Binder design against a DUF2977 domain-containing protein

Target sequence: MDNTSRVYIKTDDQGRIIRCEGEYTLPSNLDGWVLIEEGPPCDRLNLAQTHYFGGGLCTDDGIPRYKLEDVQAVARTDEEIEADRAALPKPGLSGLTARVEALEEITAAIERGLST

Starting binder: RTLLEQVETSSKALDIDLRQYNRRMAKLRGRPAIIEAEIALEVLESKHLPAFQSLVARVREPELKELARRFLTVTQRVQAATEAWLARERS

This is the structural model for those sequences.
Amino acid sequence: MDNTSRVYIKTDDQGRIIRCEGEYTLPSNLDGWVLIEEGPPCDRLNLAQTHYFGGGLCTDDGIPRYKLEDVQAVARTDEEIEADRAALPKPGLSGLTARVEALEEITAAIERGLST
Amino acid sequence: RTLLEQVETSSKALDIDLRQYNRRMAKLRGRPAIIEAEIALEVLESKHLPAFQSLVARVREPELKELARRFLTVTQRVQAATEAWLARERS
């Protein structure tokens, strides 16, 4: 009866939070997603993908900043984050080429979506 | 950090942000879409554009410099498309 907004997250196999979606962007299939908050509609819950985690879900170099413990998001320690960073593969020109080509495709999709 | 590593880091940050932006804008309508676009524009202007402008200026190796230019171009294209869209939505 009451209007509420929901925040769901998805983790990897280590429990690190890799996606967060609010009421406006919930996936149609929530299998494998975890409800972490529900409450009155507001920007924080409706647009949780942007507004729920201050400073963002990941570091600037893509390392998850949060993990799931007992259906709650918990900030990971600097030690946990640094261990992940140390394990990242080394960069290379072929990988960067693949990345920029993929981003050029995504940019074209953004341009098409925004031109309508 | 080497310039190669800096391009890697900055391009990974751009990749994460643009994939999320594309996904969200495909579903959002009305005021939520305007808010998302405004946040994206702020991030592009404050973080990604300066990062790639600096890298393009500093990288000397031709192949890496061309990659940095392509990342900068992608960033500029999204900025321009977003600015144009916001201008239409606000008019």

Every structure and every change in binding described here is a computed prediction, not a measurement.

Problem 1. The starting binder is the reference until a step improves on it. What happens to predicted binding with K12R, in binder helix 1?

Solution. It improves, and K12R joins the reference. Lysine lies against target D61 and R99. Arginine hydrogen-bonds to the D61 backbone and touches target G62, L88 and R99, so its longer reach and broad tip may fit better. Binder K47 also trades its salt bridge with target D60 for a hydrogen bond to that residue's backbone.

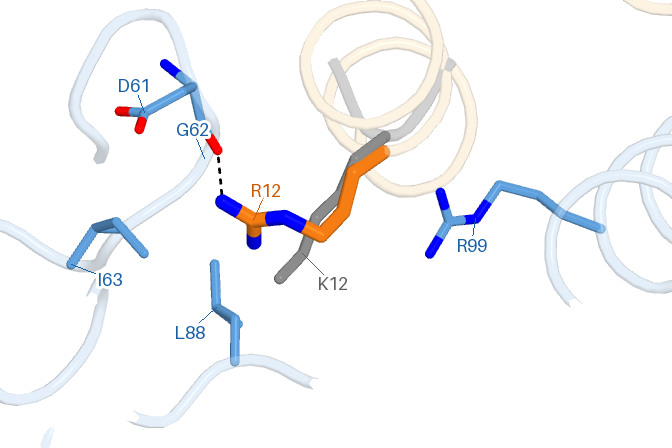
K12R near target D61, G62, L88 and R99, with the old side chain gray, the new one orange and target residues blue. These views use one predicted model apiece and draw its polar contacts as dashes; the discussion ignores those that don't recur across predictions.

Problem 2. Is R31Y, in binder helix 2, bad news for predicted binding?

Solution. No, it is neutral news, so the reference stands. Both side chains rest against target Y24, and the aromatic ring finds no additional partner.

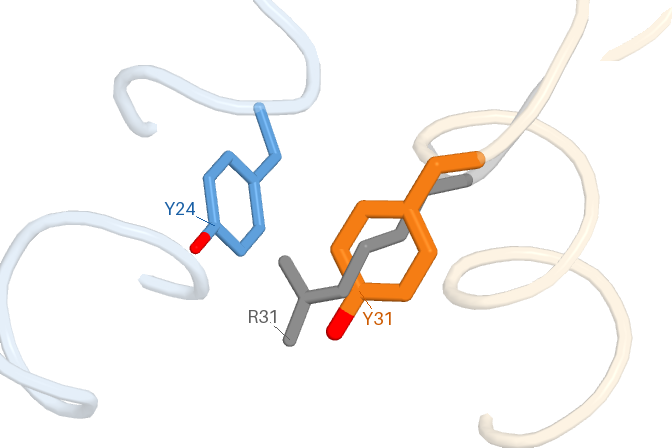
R31Y beside target Y24.

Problem 3. Say whether N22H, in binder helix 1, hurts or helps predicted binding.

Solution. Neither. Histidine keeps asparagine's contacts with target I106 and I110 and adds A109, apparently too small an addition to matter.

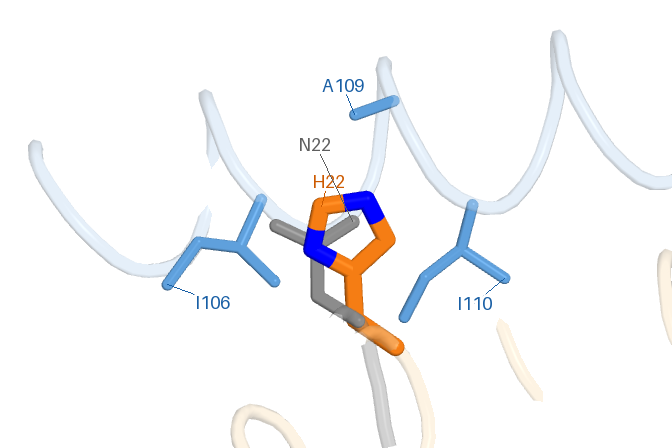
N22H with target I106, A109 and I110.

Problem 4. What happens to modelled binding if we go with E63D, in binder helix 3?

Solution. It is roughly unchanged. Glutamate leans on target L93, while the shorter aspartate only grazes it. This contact between an acid and a nonpolar side chain probably contributes little.

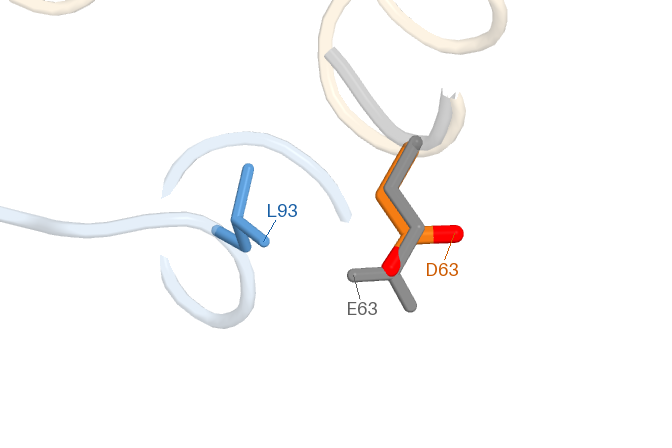
E63D beside target L93.

Problem 5. Is R12N, in binder helix 1, bad news for binding?

Solution. Yes, predicted binding suffers, so the reference keeps R12. Asparagine still hydrogen-bonds to the target D61 backbone but loses target G62, L88 and R99. Arginine's advantage therefore seems to involve reach and packing beyond that bond.

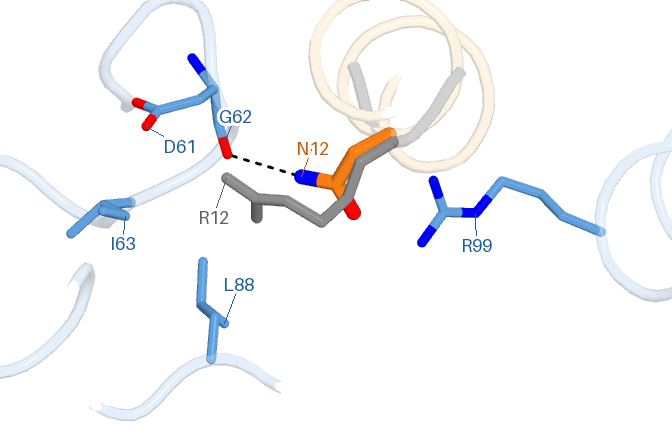
R12N near target D61, G62, L88 and R99.

Problem 6. Say whether R77M, in binder helix 3, hurts or helps computed binding.

Solution. Neither. Methionine stays against target T107 but gives up arginine's packing and salt bridge with target E111. Water competes for charged groups, which may explain why that pair is dispensable.

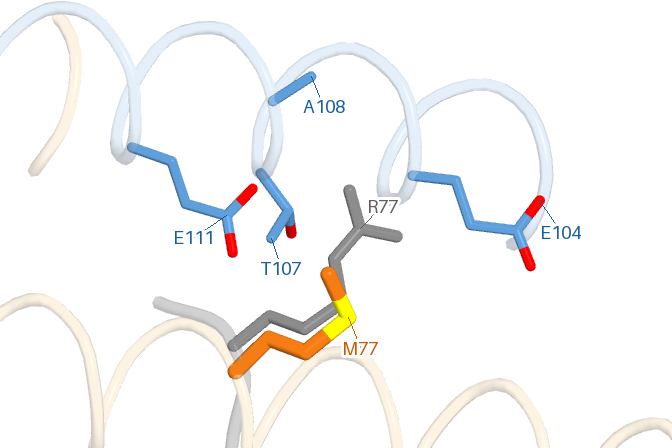
R77M with target E104, T107, A108 and E111.

Problem 7. What happens to predicted binding with I16M, in binder helix 1?

Solution. Nothing much. Both residues touch target G62, and the more flexible methionine also reaches target C58 without evident benefit.

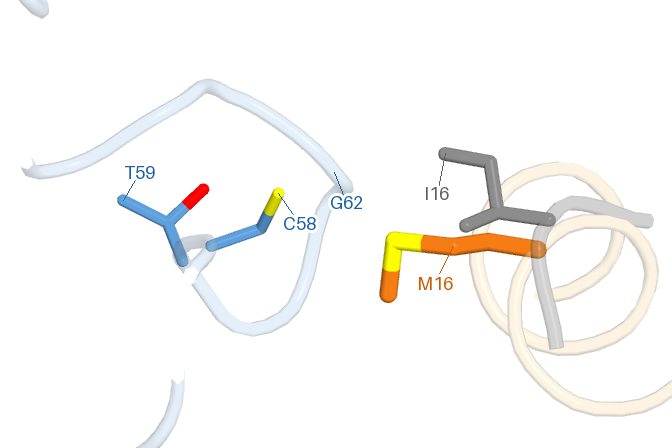
I16M near target C58, T59 and G62.

Problem 8. Is F71G, in binder helix 3, bad news for binding?

Solution. No, good news: predicted binding rises, and F71G joins the reference. Phenylalanine contacts target L96, R99, V100 and L103, whereas glycine has no lasting partner. Elsewhere, binder L18 gains target I106 and I110, while binder E8 and S11 lose hydrogen bonds to target R99. Removing the bulky ring may let the helices settle together differently, though the contacts alone do not establish why this helps.

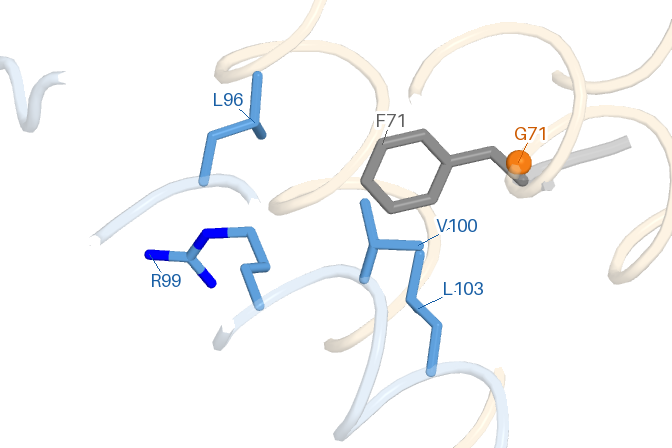
F71G with target L96, R99, V100 and L103.

Problem 9. Say whether N22H hurts or helps predicted binding now that the reference carries G71.

Solution. Neither. As before, histidine adds target A109 to the I106 and I110 contacts, and the reference keeps asparagine.

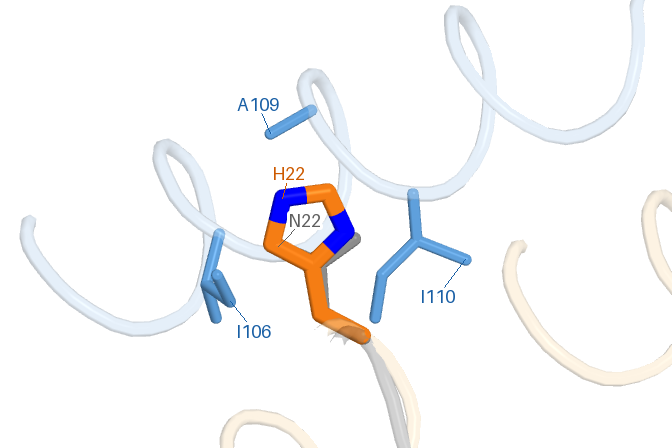
N22H beside target I106, A109 and I110.

Problem 10. What happens to modelled binding if we go with R24T, in binder helix 1?

Solution. It improves, and R24T is carried forward. Arginine rests on target Q49 and T50. Threonine instead hydrogen-bonds to Q49, and binder E36 gains a hydrogen bond to it too. A compact polar residue may suit this loop well enough to offset the bond lost between binder K27 and the target L26 backbone.

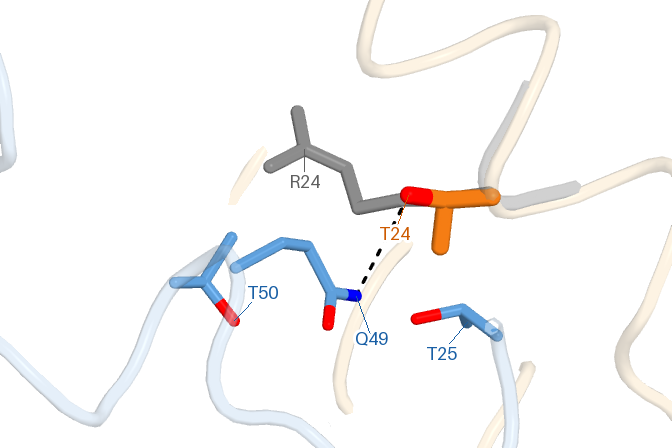
R24T near target T25, Q49 and T50.

Problem 11. Is P32V, in binder helix 2, bad news for binding?

Solution. Yes, predicted binding suffers severely, and the edit is dropped. Proline sits against target Y24 and L47. The valine variant cannot be placed reliably on the target, so its contacts are unknown. Proline's rigid ring may both shape the start of the helix and fit this nonpolar patch.

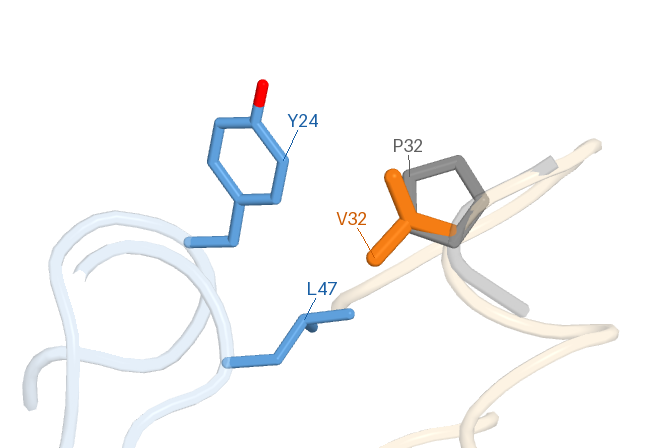
P32V, overlaid on the reference's pose, with target Y24 and L47.

Problem 12. Say whether Q20S, in binder helix 1, hurts or helps expected binding.

Solution. Neither. Glutamine lies against target Q49, which the shorter serine hardly reaches, suggesting that this contact matters little.

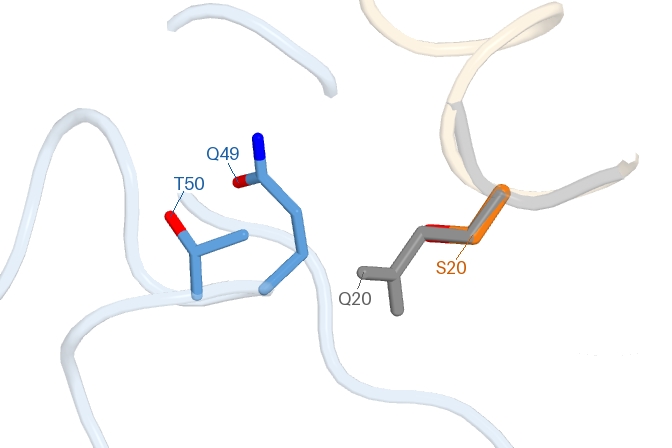
Q20S near target Q49 and T50.

Problem 13. What happens to predicted binding with R19F, in binder helix 1?

Solution. It stays about level. The ring touches target I106, as arginine does. A new salt bridge from binder D15 to target R99 and a hydrogen bond from binder Q20 to target E21 bring no clear gain.

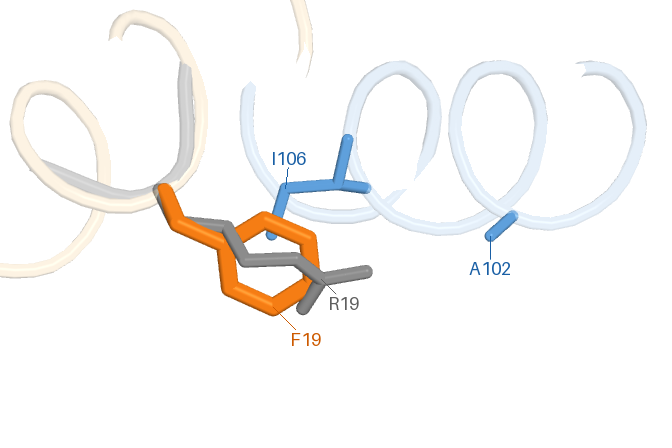
R19F with target A102 and I106.

Problem 14. Is L4F, early in binder helix 1, bad news for computed binding?

Solution. No, the news is neutral. Leucine touches target G92, while phenylalanine spreads over target P91, G92, L93 and L96. Wider contact need not mean a better design.

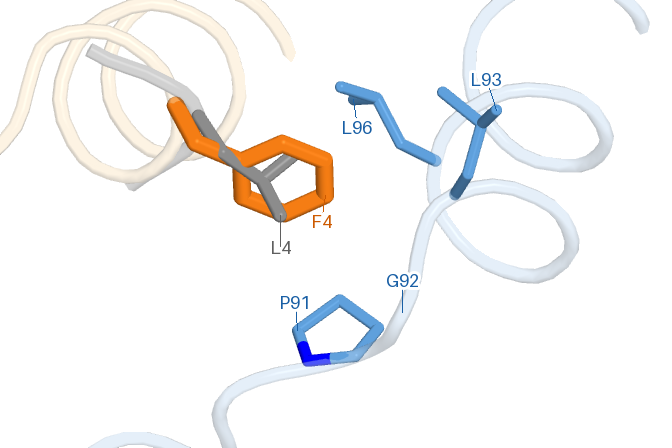
L4F with target P91, G92, L93 and L96.

Problem 15. Say whether L4W, at the same binder position, hurts or helps predicted binding.

Solution. Neither. Tryptophan exchanges target G92 for the nonpolar L93 and L96. Binder R1 also comes near the similarly charged target R85, though any cost from that is unclear.

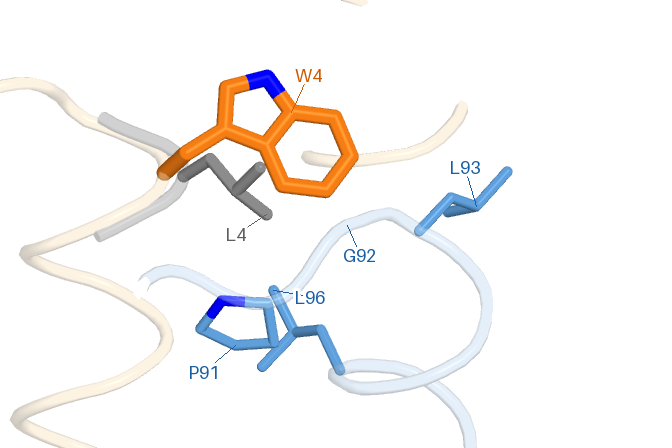
L4W near target P91, G92, L93 and L96.

Problem 16. What happens to modelled binding if the binder takes L4S?

Solution. Very little. Serine loses target G92 and only brushes P91 and L96, while binder V7 loses target L96. With small polar and large aromatic residues faring alike, binder position 4 appears to bear little load.

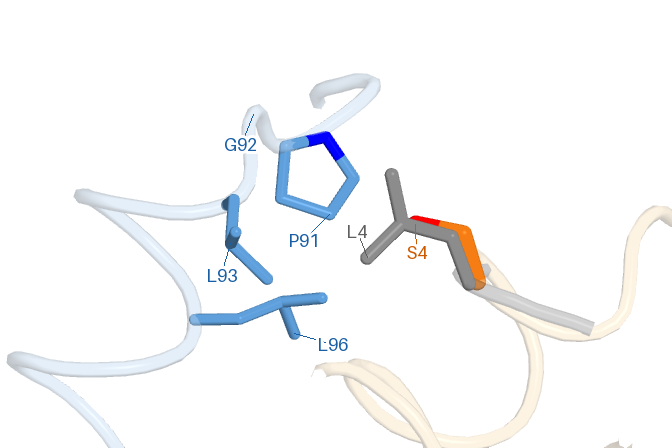
L4S beside target P91, G92, L93 and L96.

Problem 17. Is A81W, in binder helix 3, bad news for predicted binding?

Solution. No, it is neutral. Tryptophan keeps alanine's contact with target E111, hydrogen-bonds to its backbone and reaches target I110. Binder R77 stops packing against E111, so gains and losses may cancel.

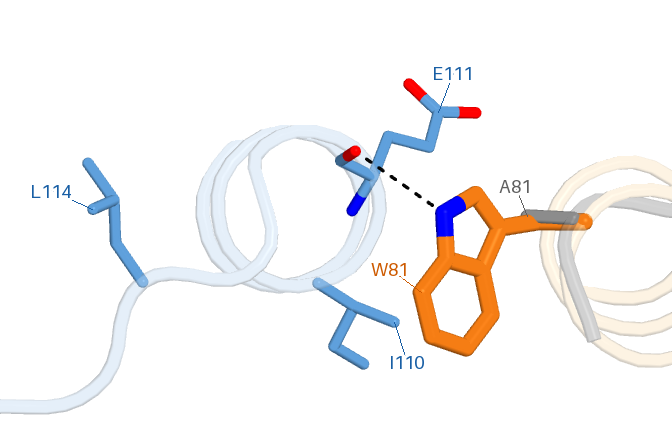
A81W with target I110, E111 and L114.

Problem 18. Say whether N22M, in binder helix 1, hurts or helps expected binding.

Solution. Neither. Methionine retains target I110, but both it and binder L18 lose target I106. Even beside these isoleucines, a more hydrophobic side chain shows no advantage.

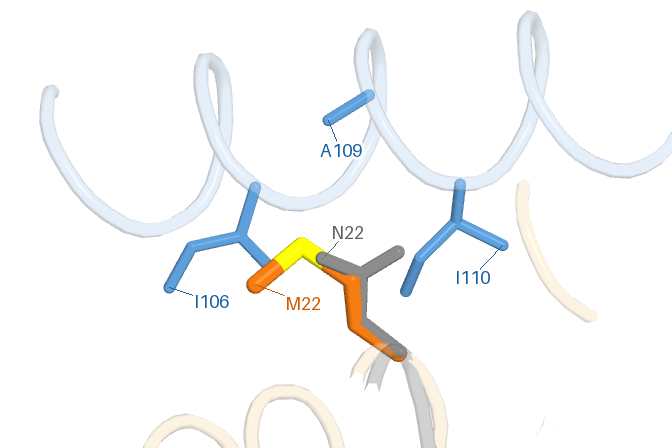
N22M near target I106, A109 and I110.

The best design overall carries K12R, R24T and F71G, and is predicted to bind far better than the start: RTLLEQVETSSRALDIDLRQYNRTMAKLRGRPAIIEAEIALEVLESKHLPAFQSLVARVREPELKELARRGLTVTQRVQAATEAWLARERS

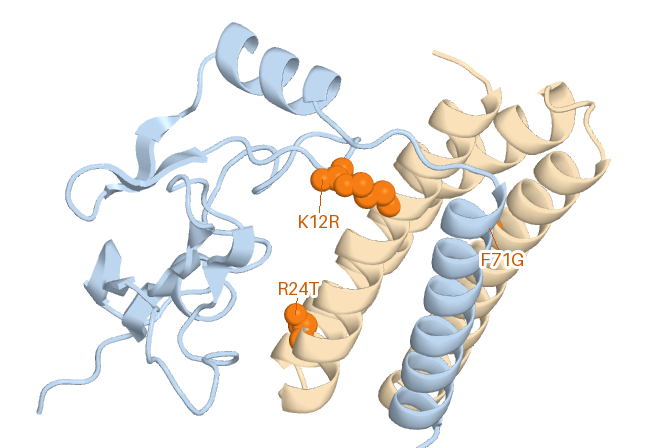
The final complex, with the target pale blue, the binder pale orange and side chains that differ from the start as orange spheres.

The predictions favor a binder that covers both the target's helix from L93 to L114 and its neighbouring loops. Along that helix, binder V7, L14, L18, L67, V74, V78 and W85 supply nonpolar packing, and binder E8 and R70 form salt bridges with target R99 and E104, although no step tests these positions directly.

The clearest predicted preferences lie at four binder positions. Position 12 favors arginine, which reaches the target's D61 and G62 backbone. Position 24 favors a compact hydrogen-bonding threonine beside target Q49. Position 32 favors proline against target Y24 and L47, and position 71 favors glycine over a bulky phenylalanine. The predictions argue against shortening binder R12 to asparagine and, above all, against replacing binder P32 with valine. They offer no reward for simply adding bulk or contacts at binder positions 4, 16, 22 and 81.